Student: What are we starting from? The target is a DUF1330 domain-containing protein from Bradyrhizobium: MKTRYSVTLAMLAGFGLGAIAVQGLNAQATPPVYQVVEIEPSDMETYLKDYVPKAQAAIKSAGGKFLAAGGKTTTIEGEPPKPRIVIQQWDSVEKIKAYRDSAAFKELLPLRNKLAKFRSFAVEGLPQ

The starting design is a 63-residue minibinder: SEGHAAEVWDLMKRLMKEAREKGLSGDEAKDYLLDNLSKVYDKIDGLFRNYVKEFVDVQERKQ

The predicted pose of the binder on its target:
Amino acid sequence: MKTRYSVTLAMLAGFGLGAIAVQGLNAQATPPVYQVVEIEPSDMETYLKDYVPKAQAAIKSAGGKFLAAGGKTTTIEGEPPKPRIVIQQWDSVEKIKAYRDSAAFKELLPLRNKLAKFRSFAVEGLPQ
Amino acid sequence: SEGHAAEVWDLMKRLMKEAREKGLSGDEAKDYLLDNLSKVYDKIDGLFRNYVKEFVDVQERKQ
Repeated sequence: MKTRYSVTLAMLAGFGLGAIAVQGLNAQATPPVYQVVEIEPSDMETYLKDYVPKAQAAIKSAGGKFLAAGGKTTTIEGEPPKPRIVIQQWDSVEKIKAYRDSAAFKELLPLRNKLAKFRSFAVEGLPQ
Repeated sequence: SEGHAAEVWDLMKRLMKEAREKGLSGDEAKDYLLDNLSKVYDKIDGLFRNYVKEFVDVQERKQ
């Protein structure tokens, strides 16, 4: 029986190869996504004062969860990170796109564009 | 809400002034602000704690 890779993990309580799909199905069902946001504020004080509280409230209301937001960075290898790094967990890329299409985001967009340059991308997380 | 954000900012500005008057800077200033903010607000999560630390860093760079 060749189910010990998946089923021995699920089973250190045993499960056959035909049932390894349980973990595989769970792995395919709902992986989270992580949005990494690289930010270059043109005026850090105004960015923190006027943009950050509004954006954090809107993102949280839309289902984004903050894992990192402006914490100290330490360069381990290569070029240093951008001045401010944000990492968010979302249920899906579609949820991120829905936020970007929302009235809340569109209302913030002029201030956002005035106060900083943004580069962001989403990466699919490991199966949960 | 947005009204709370403006109140928090004004309080942080006042606390930063107090910290400077006491000769506090860096981590000592951050601790001073966080200690006093915790007297006003019941619960301060990690996101807000980082926001306060960013505020102090910005204020100290404007010297």

Tutor: All the structures and binding effects here are computed, with no binder made or measured. The binder's third helix lies across a target helix and neighboring strands, presenting Leu47, Tyr51, Glu54, Val58, Gln59 and Lys62. From its first helix, Ala5 touches target Pro53, Trp9 rests on target Glu45, Leu48 and Lys49, and Lys13 forms a salt bridge with that Glu45.

Student: Binder Leu47 sits against target Gln56 and Phe66. What does the mutation L47A do?

Tutor: It is predicted to weaken binding greatly, leaving no reliable pose. Alanine is probably too short to cover the phenylalanine ring.

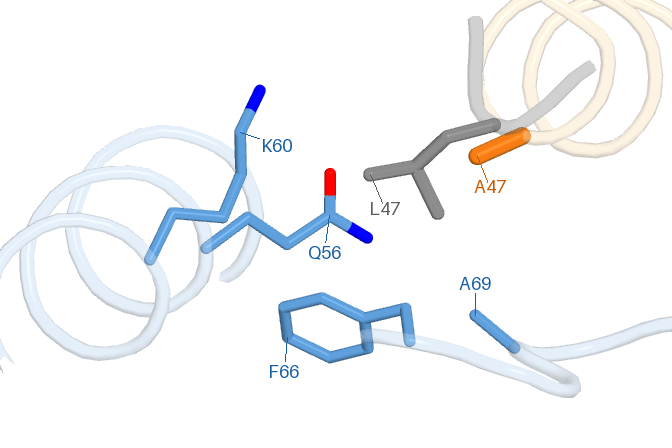
L47A is overlaid on the earlier pose near target Gln56 and Phe66, with the old side chain gray, the new one orange and target residues blue. Dashes in these pictures mark polar contacts in a single prediction; only those that persist from model to model count as bonds in the text.

Student: What about E54R? Binder Glu54 touches target Leu48 and Gly70 and forms a salt bridge with target Arg84.

Tutor: Predicted binding weakens sharply, and the binder's placement becomes uncertain. Arginine facing arginine would turn attraction into repulsion.

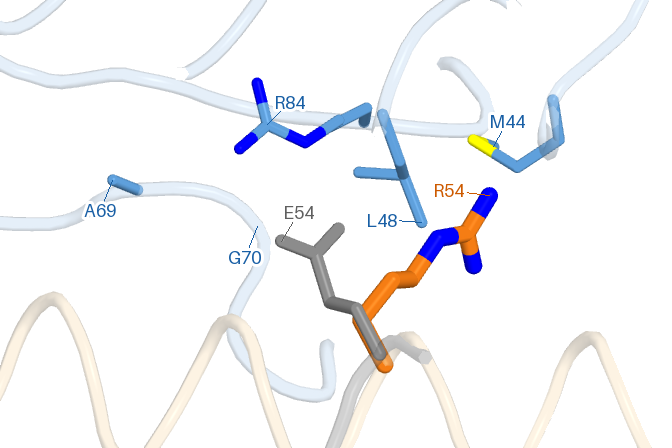
E54R is overlaid on the earlier pose near target Leu48, Gly70 and Arg84.

Student: L47G/E54K/K62R changes both those positions, plus binder Lys62, which pairs with target Glu45.

Tutor: This design is expected to bind far more weakly, with no dependable pose. Arginine keeps Lys62's charge, so lost packing at 47 and reversed charge at 54 are likelier causes.

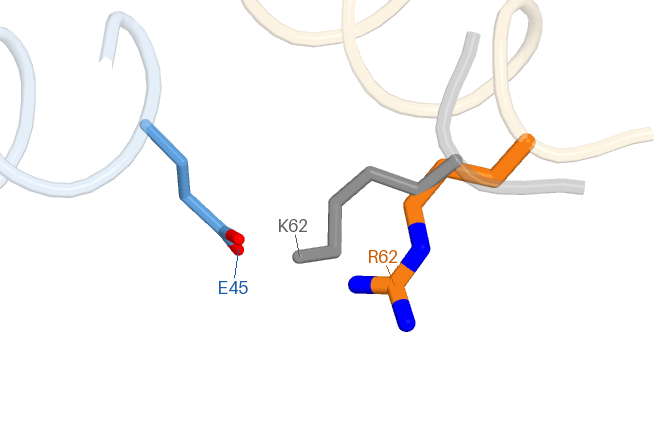
K62R is overlaid on the earlier pose beside target Glu45.

Student: And V58A/K62Q? Binder Val58 nestles against target Met44, Glu45 and Leu48, near Lys62's salt bridge.

Tutor: The pair is predicted to weaken binding severely, and no clear pose emerges. Less nonpolar bulk and a missing charge could both matter.

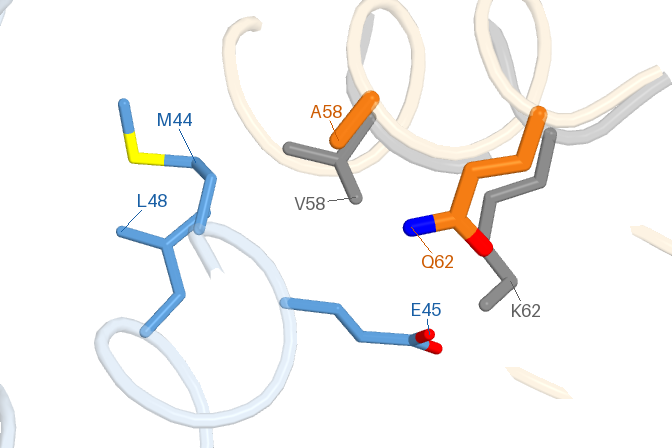
V58A/K62Q is overlaid on the earlier pose near target Met44, Glu45 and Leu48.

Student: A6E/D42P alters binder Ala6, in the first helix, and Asp42, in a loop. Neither steadily touches the target.

Tutor: Together they are predicted to strengthen binding, and this becomes the working design. The pose shifts, yet neither new residue makes a lasting contact. Proline may stiffen the loop, but neither mutation can be credited alone.

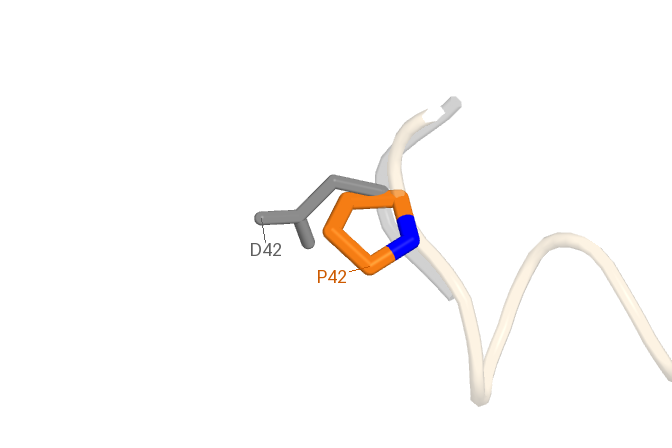
D42P is shown with no target residue close enough to draw.

Student: Next is E2R/Q59N. In this pose binder Glu2 touches target Lys54, while binder Gln59 hydrogen bonds to target Glu45.

Tutor: Binding is predicted to weaken. Both contacts vanish, perhaps because lysine repels arginine and asparagine is too short to reach.

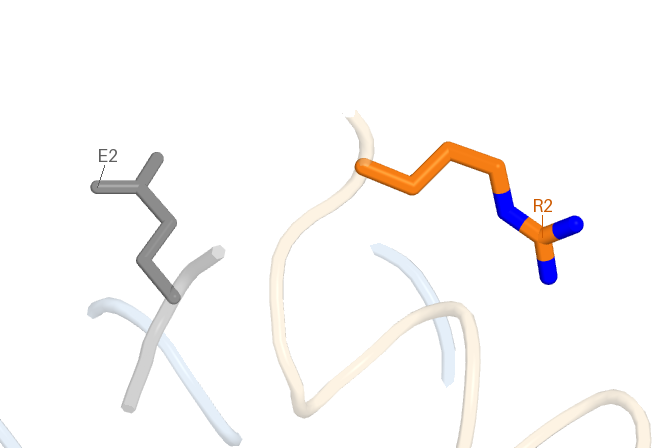
E2R is shown with the old binder overlaid on the new pose and no target residue nearby.

Student: What about G3Y, at a glycine near the binder's N terminus with no regular target contact?

Tutor: It is predicted to strengthen binding and joins the working design. Tyr3 finds no steady partner on the target either, so contacts leave the gain unexplained.

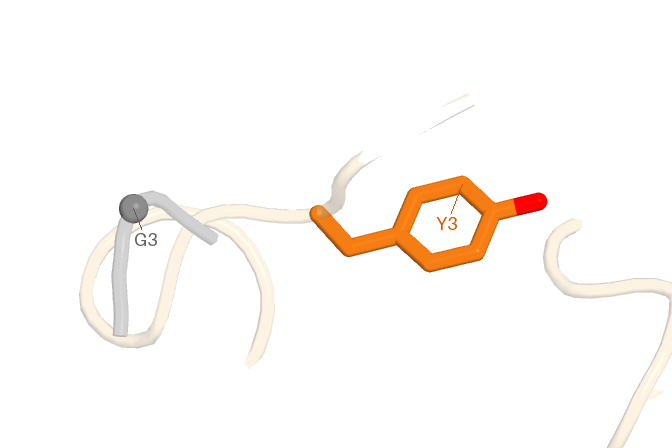
G3Y is shown with the old binder overlaid on the new pose and no target residue nearby.

Student: V58Y puts a ring where valine meets target Met44, Glu45 and Leu48.

Tutor: The prediction is weaker binding. Tyrosine keeps those neighbors, binder Asp45 gains a salt bridge to target Lys60, and binder Asn50 hydrogen bonds to target Ala69's backbone. However, binder Gln59 loses its hydrogen bond to target Glu45, and binder Lys62 stops packing there. The ring may crowd that end of the helix.

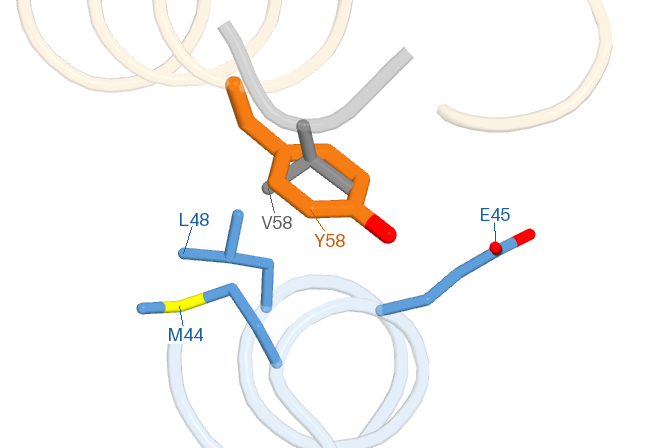
V58Y is shown against target Met44, Glu45 and Leu48.

Student: And E21A, at a first-helix position off the interface?

Tutor: Predicted binding is about unchanged. Alanine also stays clear of the target, and the working design keeps Glu21.

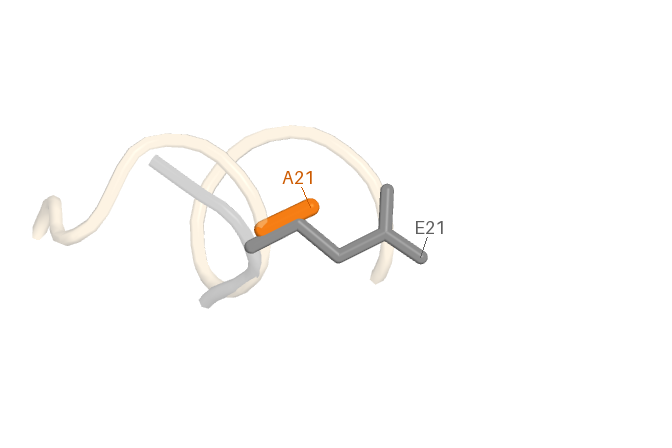
E21A is shown with no target residue in range.

Student: G46A/V58Y combines that tyrosine at the target's Met44 patch with a change at binder Gly46, which lacks steady contacts.

Tutor: It is predicted to weaken binding. Ala46 adds no contact, and the gains and losses match V58Y alone, suggesting the tyrosine is responsible.

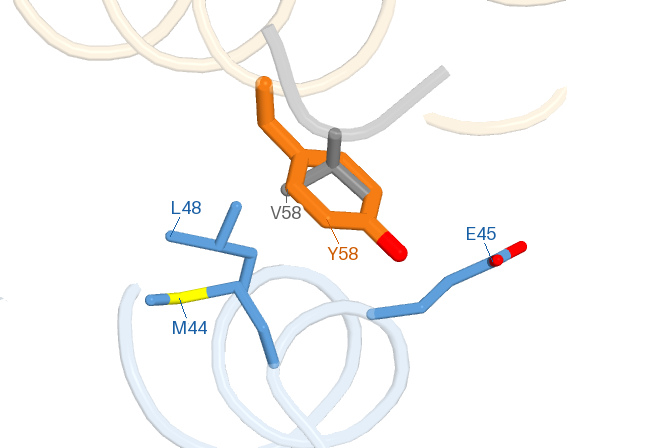
V58Y from this design is shown beside target Met44, Glu45 and Leu48.

Student: How does V58Q fare against those same neighbors of the valine?

Tutor: A large weakening of binding is predicted, with no trustworthy pose. A polar amide probably suits the target's methionine and leucine poorly.

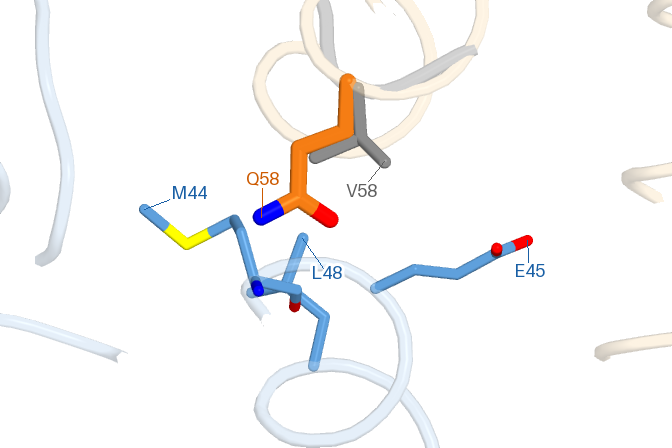
V58Q is overlaid on the earlier pose near target Met44, Glu45 and Leu48.

Student: K13E/E54K reverses the binder charges paired with target Glu45 and Arg84, respectively.

Tutor: Binding is predicted to weaken drastically, and the pose is unresolved. Both sites would now face like charges, though their separate costs are unknown.

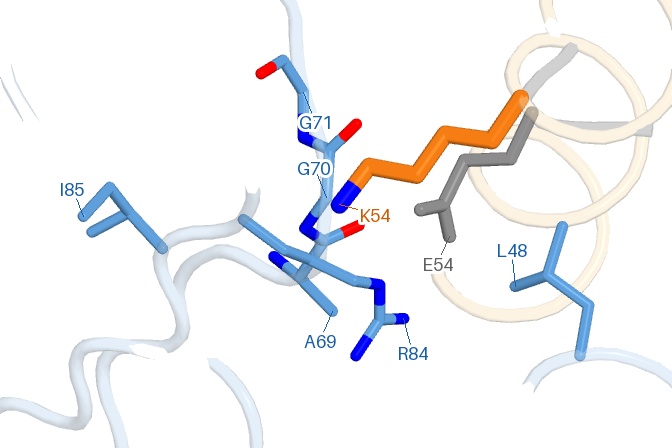
E54K is overlaid on the earlier pose near target Leu48, Gly70 and Arg84.

Student: What about Y51W/F55K/V58M? Binder Tyr51 lies against target Leu48, Val52 and Pro53 and hydrogen bonds to Leu48's backbone. Binder Phe55 grazes that leucine, and Val58 presses on it.

Tutor: These are predicted to weaken binding greatly, with no convincing placement. Tryptophan lacks the hydroxyl, lysine brings charge near a nonpolar patch, and methionine is longer than valine. Any could contribute.

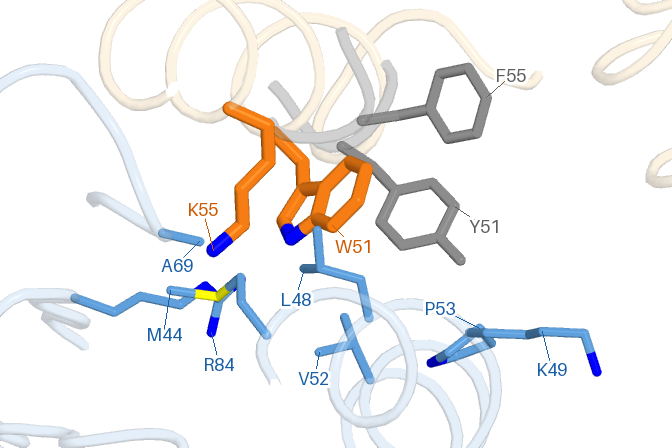
Y51W and F55K are overlaid on the earlier pose near target Leu48, Val52 and Pro53.

Student: E28A changes the binder's second helix, away from the target.

Tutor: Computed binding stays much the same. Alanine makes no contact either, and the mutation is not carried forward.

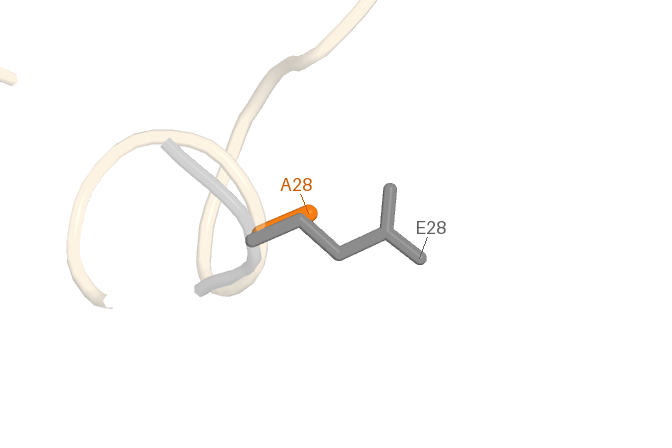
E28A is shown without any nearby target residue.

Student: And H4D/A5P/L34I? Of these binder residues, only Ala5 steadily touches the target, at Pro53.

Tutor: The trio is predicted to strengthen binding and enters the working design. Binder Pro5 keeps that contact, while Asp4 and Ile34 add none. Aspartate followed by proline often starts a helix well, so a steadier first helix is plausible, but no mutation is isolated.

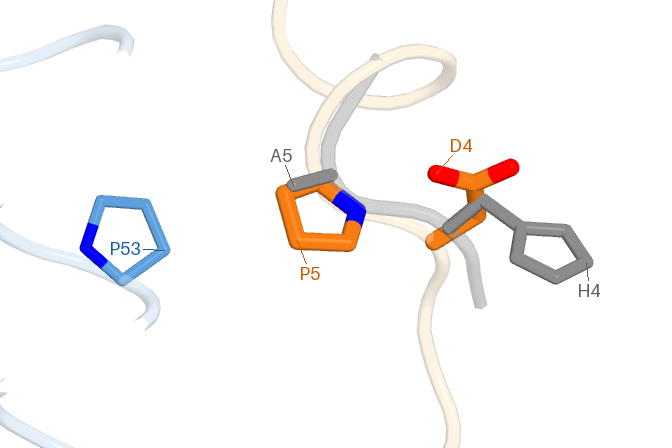
A5P and H4D are shown near target Pro53.

Student: P5V/E54A replaces that proline on target Pro53, along with the glutamate paired with target Arg84.

Tutor: Predicted binding becomes much weaker. Binder Val5 still touches Pro53, and binder Glu6 gains a salt bridge to target Lys49. But Ala54 reaches only target Leu48, losing Gly70 and Arg84. That loss is the likelier cause, given E54R.

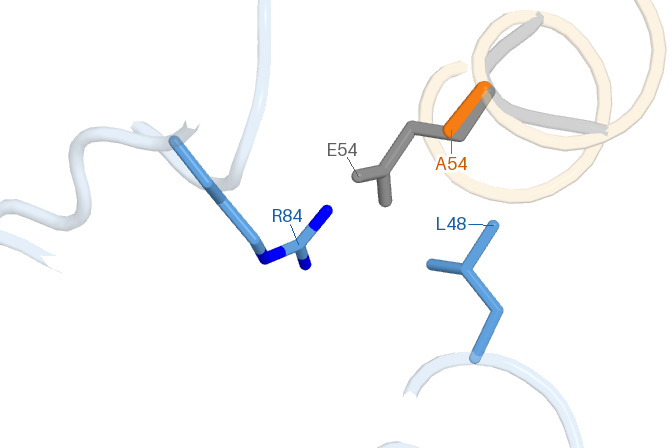
E54A is shown near target Leu48 and Arg84, with the old binder overlaid on the new pose.

Student: Now W9D/L47S/N50R. Binder Trp9 covers target Glu45, Leu48 and Lys49, Leu47 meets target Gln56 and Phe66, and Asn50 brushes target Ala69 and Gly71.

Tutor: It is predicted to weaken binding severely, leaving the pose in doubt. Large nonpolar side chains become small polar ones, and aspartate may repel target Glu45. Arginine's share is unclear.

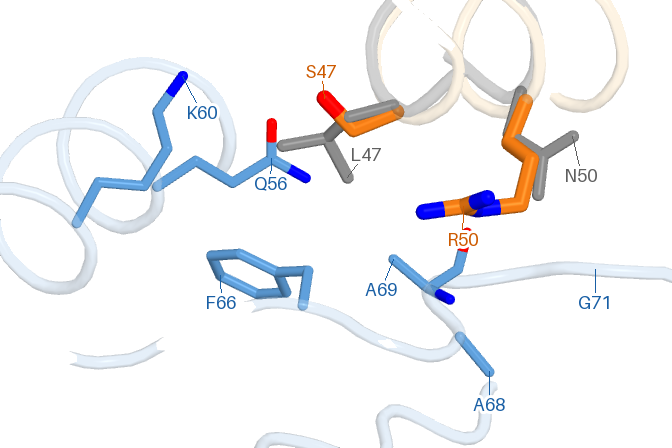
L47S and N50R are overlaid on the earlier pose near target Gln56, Phe66, Ala69 and Gly71.

Student: What about R14K/E28A/V58Y? Only Val58 is at the interface, on target Met44, Glu45 and Leu48.

Tutor: Weaker binding is predicted. Binder Lys14 and Ala28 make no steady contacts. Tyr58 keeps valine's neighbors and hydrogen bonds to target Glu45, and binder Asp45 pairs with target Lys60. Yet binder Gln59's hydrogen bond and Lys62's packing disappear again, so the new contacts apparently don't compensate.

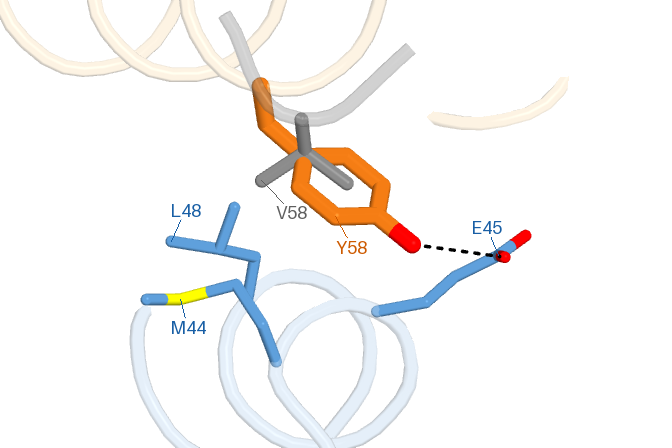
V58Y is shown in this design with target Met44, Glu45 and Leu48.

Student: W9Y/N50G/Y51H changes both binder rings resting on target Leu48, plus the asparagine skimming target Ala69 and Gly71.

Tutor: The combination is predicted to weaken binding greatly. Binder Tyr9 hydrogen bonds to target Glu45 and touches Lys49, but leaves Leu48. Gly50 makes no steady contact. Binder His51 keeps target Leu48 and Val52 but loses Pro53 and the backbone hydrogen bond. The smaller rings probably cover this surface too thinly.

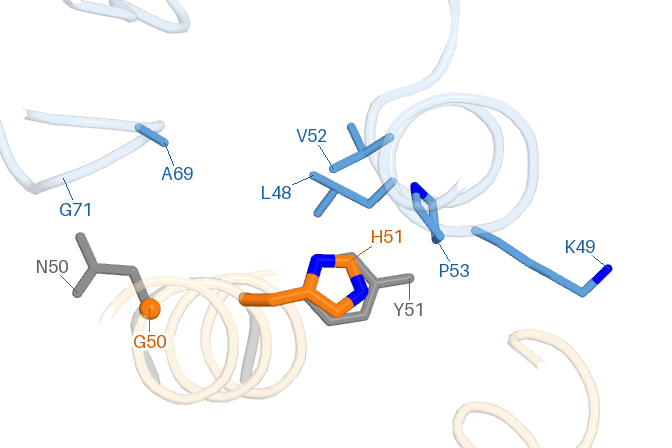
Y51H and N50G are shown near target Leu48, Val52, Pro53 and Ala69.

Student: So which design is best overall?

Tutor: The one carrying G3Y/H4D/A5P/A6E/L34I/D42P: SEYDPEEVWDLMKRLMKEAREKGLSGDEAKDYLIDNLSKVYPKIDGLFRNYVKEFVDVQERKQ

It is predicted to bind far more strongly than the start, with a confidently modelled interface. The starting contacts remain, apart from binder Lys13's salt bridge.

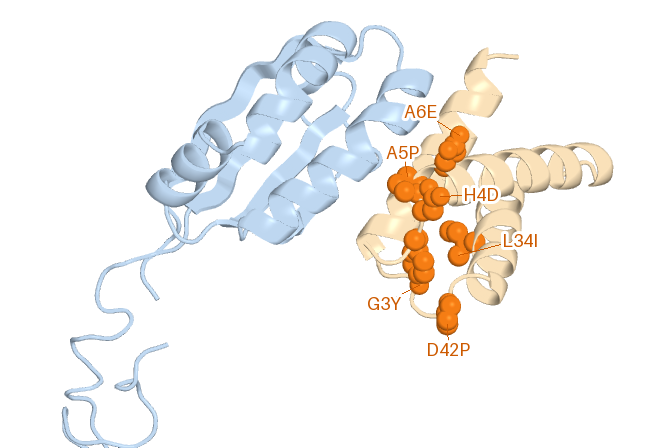
The final complex shows the target in pale blue, the binder in pale orange and the changed side chains as orange spheres.

Student: What does this target want from a binder?

Tutor: The predictions favor large aromatics around target Leu48: binder Trp9, and Tyr51 with its backbone hydrogen bond. They favor a leucine-sized nonpolar residue at binder position 47 against target Phe66, a compact valine at 58 against target Met44, and glutamate at 54 opposite target Arg84. Binder Gln59 and Lys62 complement target Glu45. Support is clearest for 47, 54 and 58, which were changed singly.

The predicted gains come from mutations around this core, near the N terminus, in a loop or in the second helix. The predictions argue against shrinking the nonpolar anchors, putting a bulky or polar side chain at 58, and facing target Arg84 with a positive charge.